We begin with a nanobody that sits across a helix and the neighbouring strand of its target, a glutaredoxin domain-containing protein from Chloroflexota. Every structure and binding outcome we discuss is computed rather than measured.

The starting nanobody: QVQLVESGGGLVQAGGSLRLSCAASGRTGGITPMGWFRQAPGKEREFVAAIHAFLGEIYYADSVKGRFTISRDNAKNTVYLQMNSLKPEDTAVYYCAARLRSRRGRTTRRGDAYWGQGTQVTVSS

The target: MPLTLVMINRTSGCPQSTLARRILDDLGVDYVEQHYDVDPAVRERLLRWTGFLSIPTLYVADGDPAQPISPPEPITPGTSPRGIDRGSMLTEPSTDQLLAWLRKHGLTRASEWVLG

Predicted starting complex, target first:
Amino acid sequence: MPLTLVMINRTSGCPQSTLARRILDDLGVDYVEQHYDVDPAVRERLLRWTGFLSIPTLYVADGDPAQPISPPEPITPGTSPRGIDRGSMLTEPSTDQLLAWLRKHGLTRASEWVLG
Amino acid sequence: QVQLVESGGGLVQAGGSLRLSCAASGRTGGITPMGWFRQAPGKEREFVAAIHAFLGEIYYADSVKGRFTISRDNAKNTVYLQMNSLKPEDTAVYYCAARLRSRRGRTTRRGDAYWGQGTQVTVSS
């Protein structure tokens, strides 16, 4: 099954979500966006996973875009998930954190387009 | 929709230098990466170099590392290939290539590749 990268953000946008999108686009990474401000199920999952409505939140799914490939590693309740590599999930990353996380999941293989 | 135009090719003696340019025009939003391929007579097209528009990551084929330098002018949607210490085996038609993103609904995927017409580089011994 091919892996699916999901990015949760909102339709009104924010600077961190814009940055993450630019990075994904620049690297040629395929992704699906979900918007918590228009989809209550997305909002519920985001709140459960992050403890907040923290965006962007990225995760890797396999088959069902509502399910990360593995449960995100736990964090202490009430603490920010910002920048923490939780395995399948990453919230509010810096550029370097996002790049490292994408490489770990095999999502940044630039050679695919250059061979094409 | 997108047009790529190479320039700067020519005839040069071994050890010499050339600078190729590739200008993108048309609907250039979302172009990344851009790069260069080359094809010598009777051989398959091979990757030379690529650069990403936003992050600026650069990739080279092993055969050109240390001799070729790729750069980009984002304001002009133009990439350059500075080729130094040229060798006869660098003789080829050099093609500029670019790829756009495909956005449909909430899904963004790799889109079509676009190619220039090519510019001849000939390195005499």

Numbering runs sequentially along each chain, without an antibody scheme. The nanobody's CDR1 and CDR2 loops surround target Asp26 with hydrogen bonds, while its Phe54 and Leu55 cover the hydrophobic face of that helix. CDR3 offers arginines to target Asp25 and Asp30, and pairs its backbone with the target strand at Tyr31 and Glu33. Trp113, in the target's tail, rests against nanobody Pro33 and Ala50. All substitutions are in the nanobody.

## Design 1

We change phenylalanine 54 to isoleucine, arginine 99 to valine and arginine 110 to isoleucine. The phenylalanine covers target Leu19, Arg22, Ile23 and Asp26. The first arginine grazes the target's tail, and the second hydrogen-bonds to its Asp30 and Glu112.

The predicted loss is large, and no reliable pose emerges. Isoleucine may be too short to replace the ring.

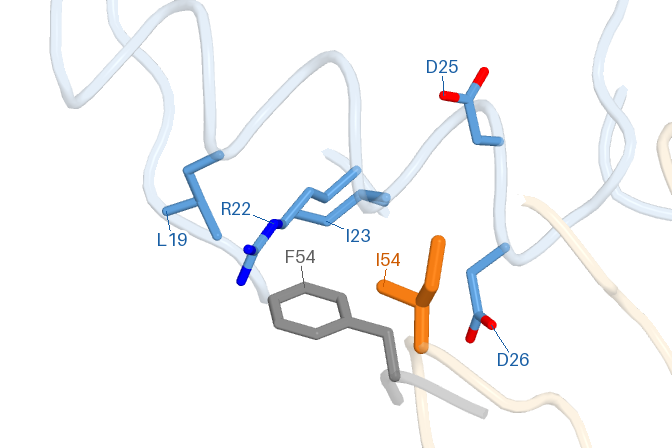
Phenylalanine 54 to isoleucine, overlaid on the earlier pose, with the old side chain gray, the new one orange, and target residues including Leu19 and Ile23 blue. These views use one predicted model apiece and draw its polar contacts as dashes; the text counts only contacts that most of the models share.

## Design 2

Next come threonine 32 to alanine, histidine 52 to tyrosine and phenylalanine 54 to leucine. All the original residues touch target Asp26.

This is a far poorer predicted binder, with no dependable placement. Losing the threonine hydroxyl while reshaping CDR2 plausibly disturbs the bonds around that aspartate.

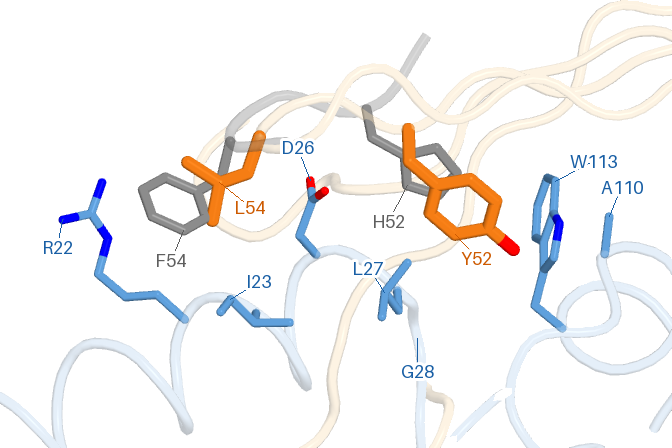
Phenylalanine 54 to leucine and histidine 52 to tyrosine, near target Ile23, Asp26 and Leu27.

## Design 3

Here we take glycine 35 to serine, alanine 53 to tryptophan and leucine 55 to lysine. The glycine has no regular partner. The others bond to target Asp26 through their backbones, and the leucine lies against target Ile23 and Leu27.

The predicted effect is strongly negative. The pose is uncertain, but a charge on a hydrophobic patch, or bulk in a close-fitting turn, could be responsible.

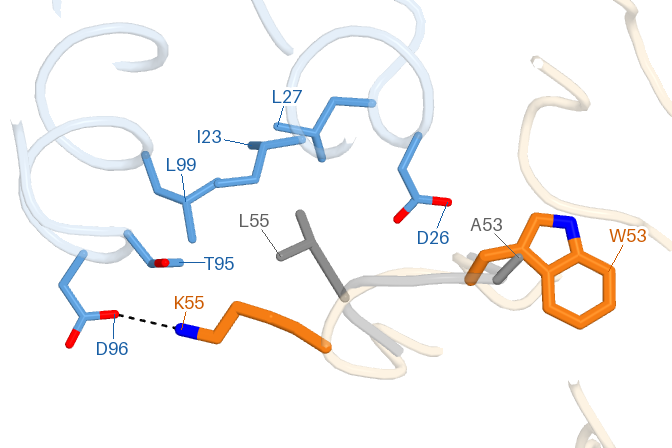
Leucine 55 to lysine and alanine 53 to tryptophan, beside target Ile23, Asp26 and Leu27.

## Design 4

On the helix we change phenylalanine 54 to valine and leucine 55 to isoleucine. With them comes arginine 101 to tyrosine, where the arginine forms salt bridges with target Asp25 and Asp30.

We expect a much weaker binder. With no trustworthy pose, we can only suspect lost charge pairing and reduced helix coverage.

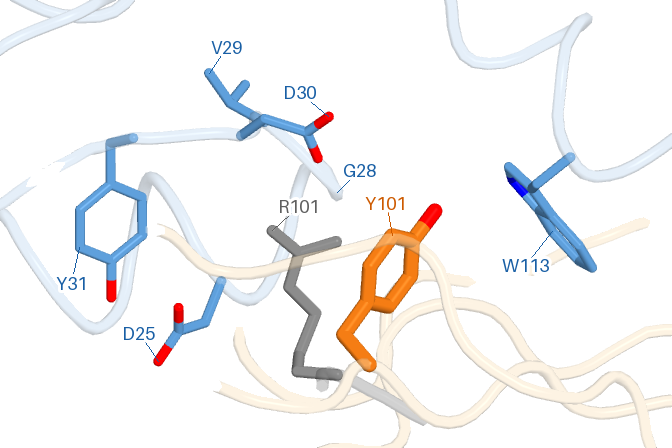
Arginine 101 to tyrosine, overlaid on the earlier pose near target Asp25 and Asp30.

## Design 5

Histidine 52 to tyrosine and phenylalanine 54 to leucine, both at target Asp26, now accompany arginine 110 to serine, at the contact with target Asp30 and Glu112.

Again the predicted loss is large and the pose unresolved. Nanobody Thr32 is intact this time, which casts suspicion on the CDR2 pair.

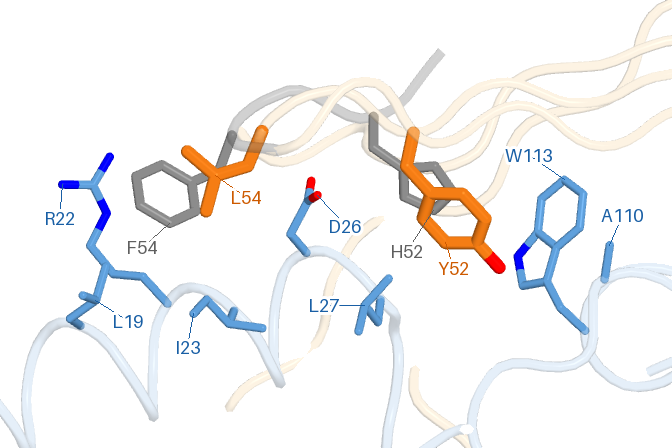
Phenylalanine 54 to leucine and histidine 52 to tyrosine, with target Leu19, Ile23 and Asp26.

## Design 6

Consider threonine 32 to alanine, proline 33 to tyrosine and leucine 55 to arginine. The originals touch target Asp26, Trp113 and the Ile23–Leu27 patch, respectively.

The result is a far poorer predicted binder that cannot be placed reliably. Arginine may suit that nonpolar patch badly, though either CDR1 substitution could contribute.

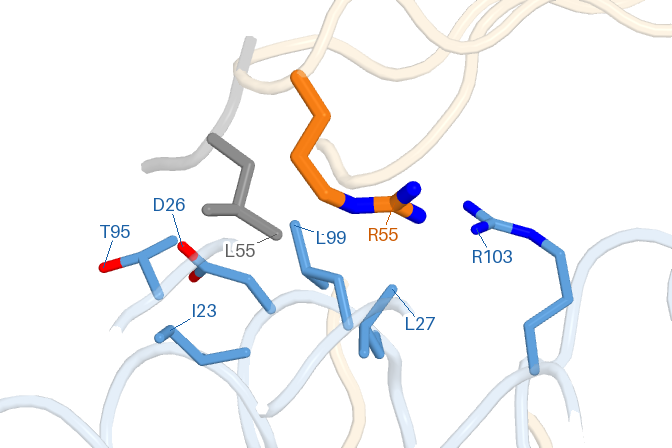
Leucine 55 to arginine, among target Ile23, Leu27 and Leu99.

## Design 7

This design combines histidine 52 to tyrosine and leucine 55 to isoleucine, both beside target Asp26 and Leu27, with arginine 103 to proline. That arginine engages target Asp25 and Tyr31.

The predicted effect is sharply negative, leaving no credible pose. Proline cannot form the salt bridge and may also distort CDR3.

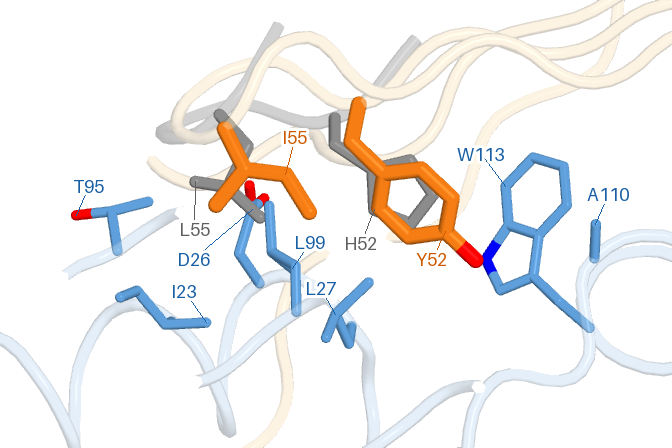
Leucine 55 to isoleucine and histidine 52 to tyrosine, near target Asp26 and Leu27.

## Design 8

Along the strand we change arginine 106 to asparagine, threonine 108 to alanine and arginine 109 to tyrosine. The first touches target Glu33 and His35, the second Tyr31, and the third Asp30.

This is a better predicted binder and becomes the working design. Backbone pairing with the strand survives, although the His35 contact goes and the tyrosine only brushes Asp30. Nanobody Arg101 trades a hydrogen bond to the backbone of target Gly28 for one to Leu24. The pairing apparently tolerates smaller side chains, but the contacts do not explain the gain.

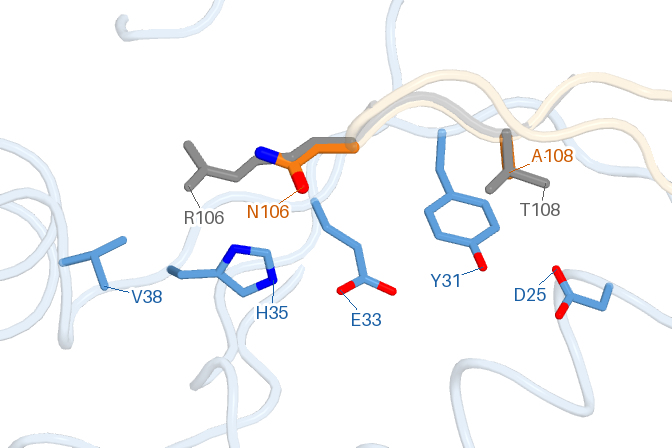
Arginine 106 to asparagine and threonine 108 to alanine, along target Tyr31, Glu33 and His35.

## Design 9

Now we take methionine 34 to isoleucine, alanine 53 to glycine and tyrosine 59 to isoleucine. The alanine's backbone bonds to target Asp26, while the others skim target Trp113 and Ala110.

There is a predicted loss. The backbone bond persists and nanobody Ile59 meets target Ser111, so the contacts offer little explanation. Glycine may loosen the turn.

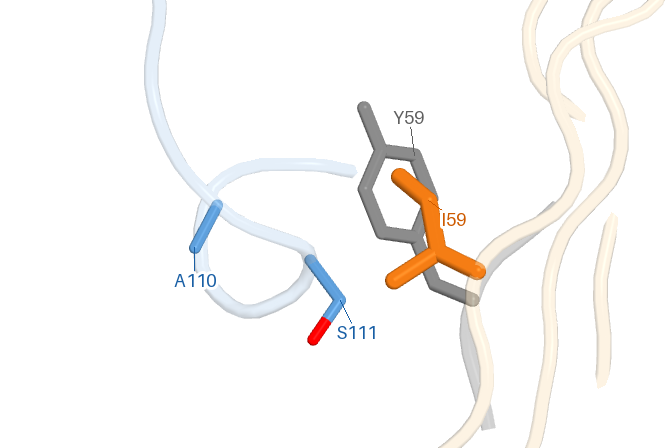
Tyrosine 59 to isoleucine, beside target Ala110 and Ser111.

## Design 10

The substitutions are leucine 55 to aspartate, tyrosine 59 to asparagine and asparagine 106 to arginine. The outgoing residues respectively cover the target's helix, graze its Ala110 and pair with its Glu33.

This is expected to be a much weaker binder. No pose is convincing, but a carboxylate beside target Asp26 and its hydrophobic neighbours is a likely liability.

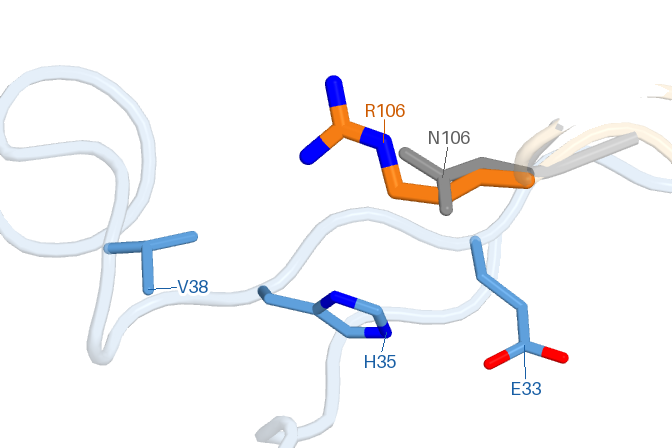
Asparagine 106 to arginine, near target Glu33, His35 and Val38.

## Design 11

We change glycine 35 to isoleucine, arginine 99 to valine and arginine 103 to histidine. The glycine now lies by target Trp113, the first arginine touches target Val114 and Leu115, and the second holds target Asp25 and Tyr31.

A large predicted loss follows, without a settled pose. Histidine, shorter and mostly neutral, probably cannot maintain the salt bridge.

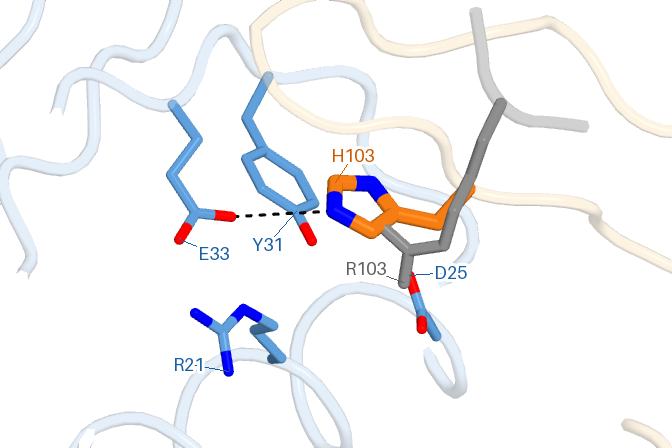
Arginine 103 to histidine, with target Arg21, Asp25 and Tyr31.

## Design 12

Next are histidine 52 to arginine, tyrosine 59 to alanine and alanine 113 to glutamate. The histidine bonds to the backbone of target Asp26, the tyrosine skims target Ala110, and the alanine touches target Leu115.

The predicted effect is positive, making this the working design. Nanobody Arg52 keeps the hydrogen bond and also lies against target Leu27. The other new residues make little or no contact, and packing against target Leu115 falls away. Arginine's flexible reach may help, though we cannot separate its contribution.

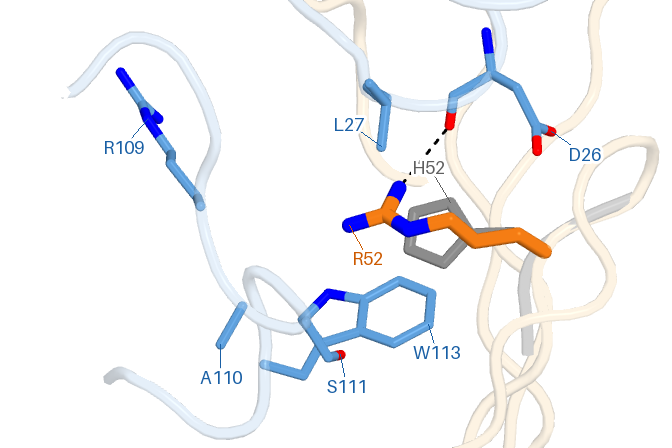
Histidine 52 to arginine, near target Asp26, Leu27 and Trp113.

## Design 13

Here we have methionine 34 to glycine, arginine 101 to leucine and arginine 103 to histidine. The methionine brushes target Trp113, and both arginines pair with target Asp25.

This is a far poorer predicted binder. Leucine still touches target Asp25 and Gly28, but the arginines' salt bridges and hydrogen bonds vanish, and CDR1 loses contacts with target Asp26 and Trp113. Packing alone seems a poor replacement for that polar network.

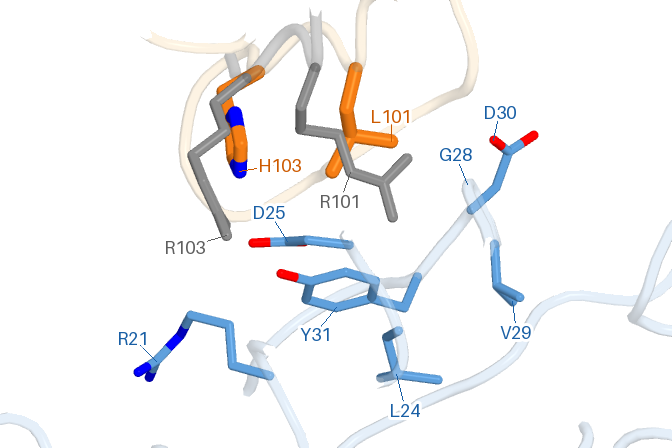
Arginine 101 to leucine and arginine 103 to histidine, around target Asp25, Gly28 and Tyr31.

## Design 14

We take arginine 99 to asparagine, arginine 101 to lysine and alanine 108 to glycine. The first grazes the target's tail, the second engages its Asp25 and the backbone of Leu24 and Val29, and the third pairs with its Tyr31.

The predicted loss is large. The pose shifts, lysine finds no lasting partner, and nanobody Arg103 loses its salt bridge. Charge alone may not replace arginine's hydrogen bonding, although glycine could also weaken the strand pairing.

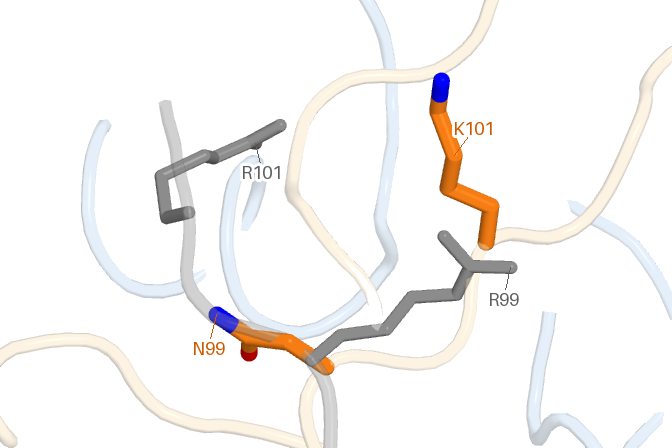
Arginine 101 to lysine and arginine 99 to asparagine, with the old binder overlaid on the new pose.

## Design 15

At the target helix we change arginine 52 to tyrosine and phenylalanine 54 to leucine, and opposite target Glu33, asparagine 106 to arginine.

We expect a far weaker binder. Tyrosine keeps the packing but loses the hydrogen bond to target Asp26, and leucine no longer reaches target Leu19. Those losses may outweigh the new arginine's restored contact with target His35.

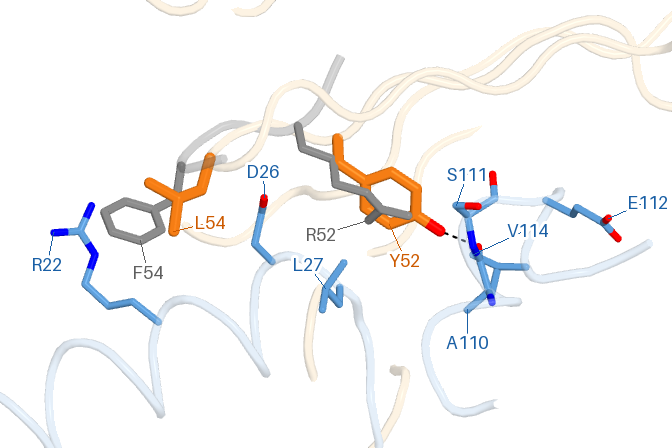
Arginine 52 to tyrosine and phenylalanine 54 to leucine, beside target Arg22, Asp26 and Leu27.

## Design 16

Now come phenylalanine 54 to isoleucine and leucine 55 to asparagine, both over target Ile23, plus arginine 101 to asparagine at target Asp25.

The predicted effect is heavily negative, and the placement is unreliable. Hydrophobic coverage and charge pairing probably suffer together.

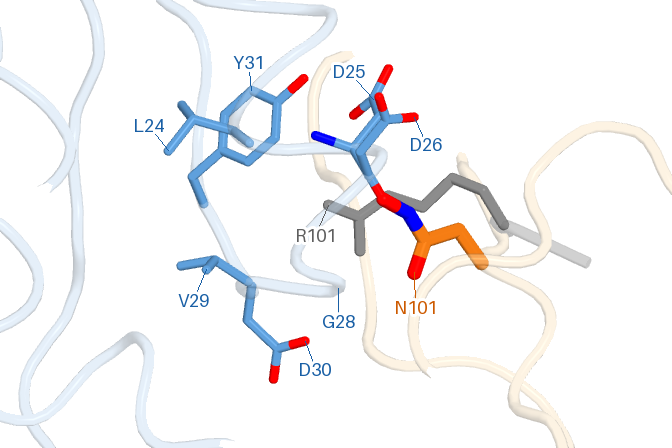
Arginine 101 to asparagine, near target Leu24, Asp25 and Val29.

## Design 17

We change leucine 55 to phenylalanine, alanine 97 to arginine and alanine 108 to arginine. The originals touch the target's helix, Trp113 and Tyr31, respectively.

The outcome is a large predicted loss. Yet phenylalanine extends to target Thr95 and Leu99, and nanobody Arg108 gains a salt bridge to target Glu33. Meanwhile nanobody Arg103 releases target Asp25 and Tyr31, so the new contacts may come at the expense of more valuable ones.

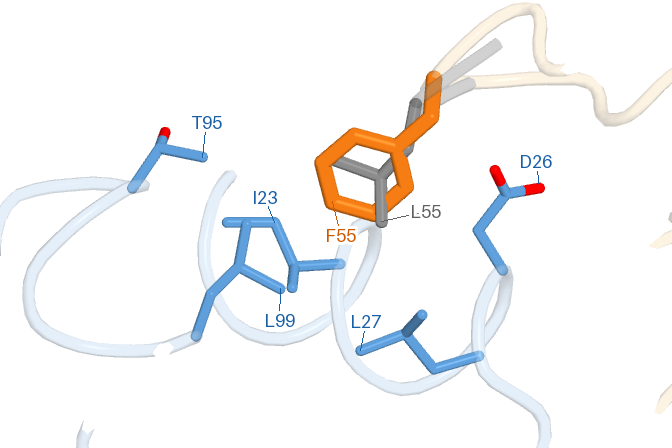
Leucine 55 to phenylalanine, among target Ile23, Leu27, Thr95 and Leu99.

## Design 18

This design takes proline 33 to asparagine, phenylalanine 54 to aspartate and glutamate 113 to aspartate. The proline rests on target Trp113, the glutamate grazes it, and the phenylalanine covers the helix.

It is a much poorer predicted binder, with no clear pose. Replacing a hydrophobic ring with a negative charge beside target Asp26 is a plausible cause.

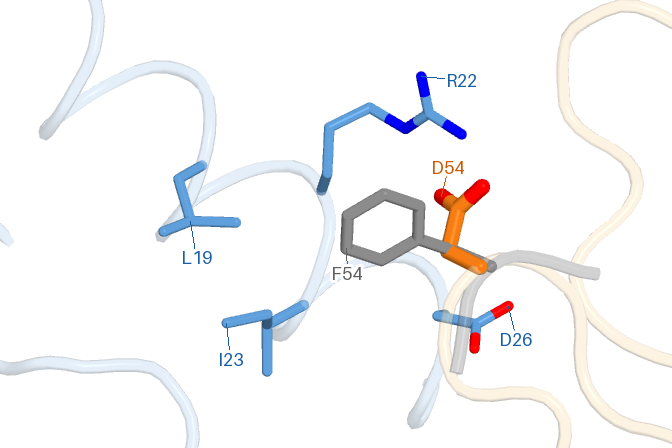
Phenylalanine 54 to aspartate, overlaid on the earlier pose by target Leu19, Arg22, Ile23 and Asp26.

## What the target wants

The best overall is design 12, which also carries the substitutions of design 8. It is a far better predicted binder than the start, with moderate confidence in its modelled interface.

Its sequence: QVQLVESGGGLVQAGGSLRLSCAASGRTGGITPMGWFRQAPGKEREFVAAIRAFLGEIAYADSVKGRFTISRDNAKNTVYLQMNSLKPEDTAVYYCAARLRSRRGNTAYRGDEYWGQGTQVTVSS

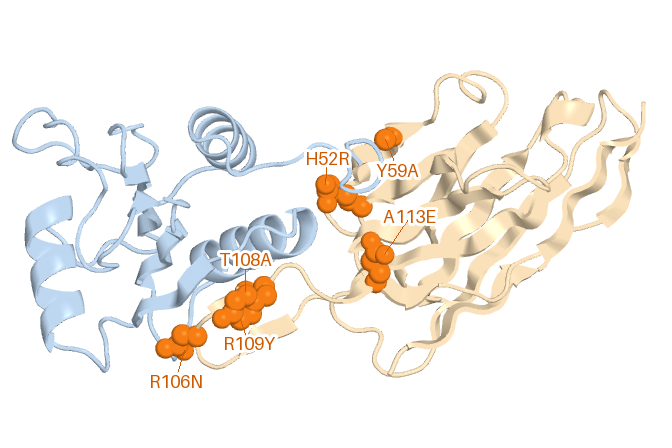
The final complex, with the target pale blue, the nanobody pale orange and side chains that differ from the start as orange spheres.

Because substitutions always come in groups, our lessons about single positions are inferences. At the helix, the predictions favor nanobody Phe54 and Leu55 for hydrophobic coverage, with the Thr32 hydroxyl, the CDR2 backbone and a donor such as Arg52 bonding to target Asp26. In CDR3 they favor arginines at 101 and 103, paired with target Asp25. Nanobody positions 106 and 108 hold the strand through their backbones, and small side chains such as asparagine and alanine suffice. Target Trp113 finds a nonpolar seat on nanobody Pro33, Phe37, Phe47, Ala50 and Ala97.

The predictions argue against tyrosine at nanobody position 52, smaller side chains at 54, polar or charged ones at 55, and replacing either arginine at target Asp25. Even hydrophobic alternatives to Leu55 appear only in poorer predicted binders. The designs they favor preserve this core chemistry and vary the residues around it.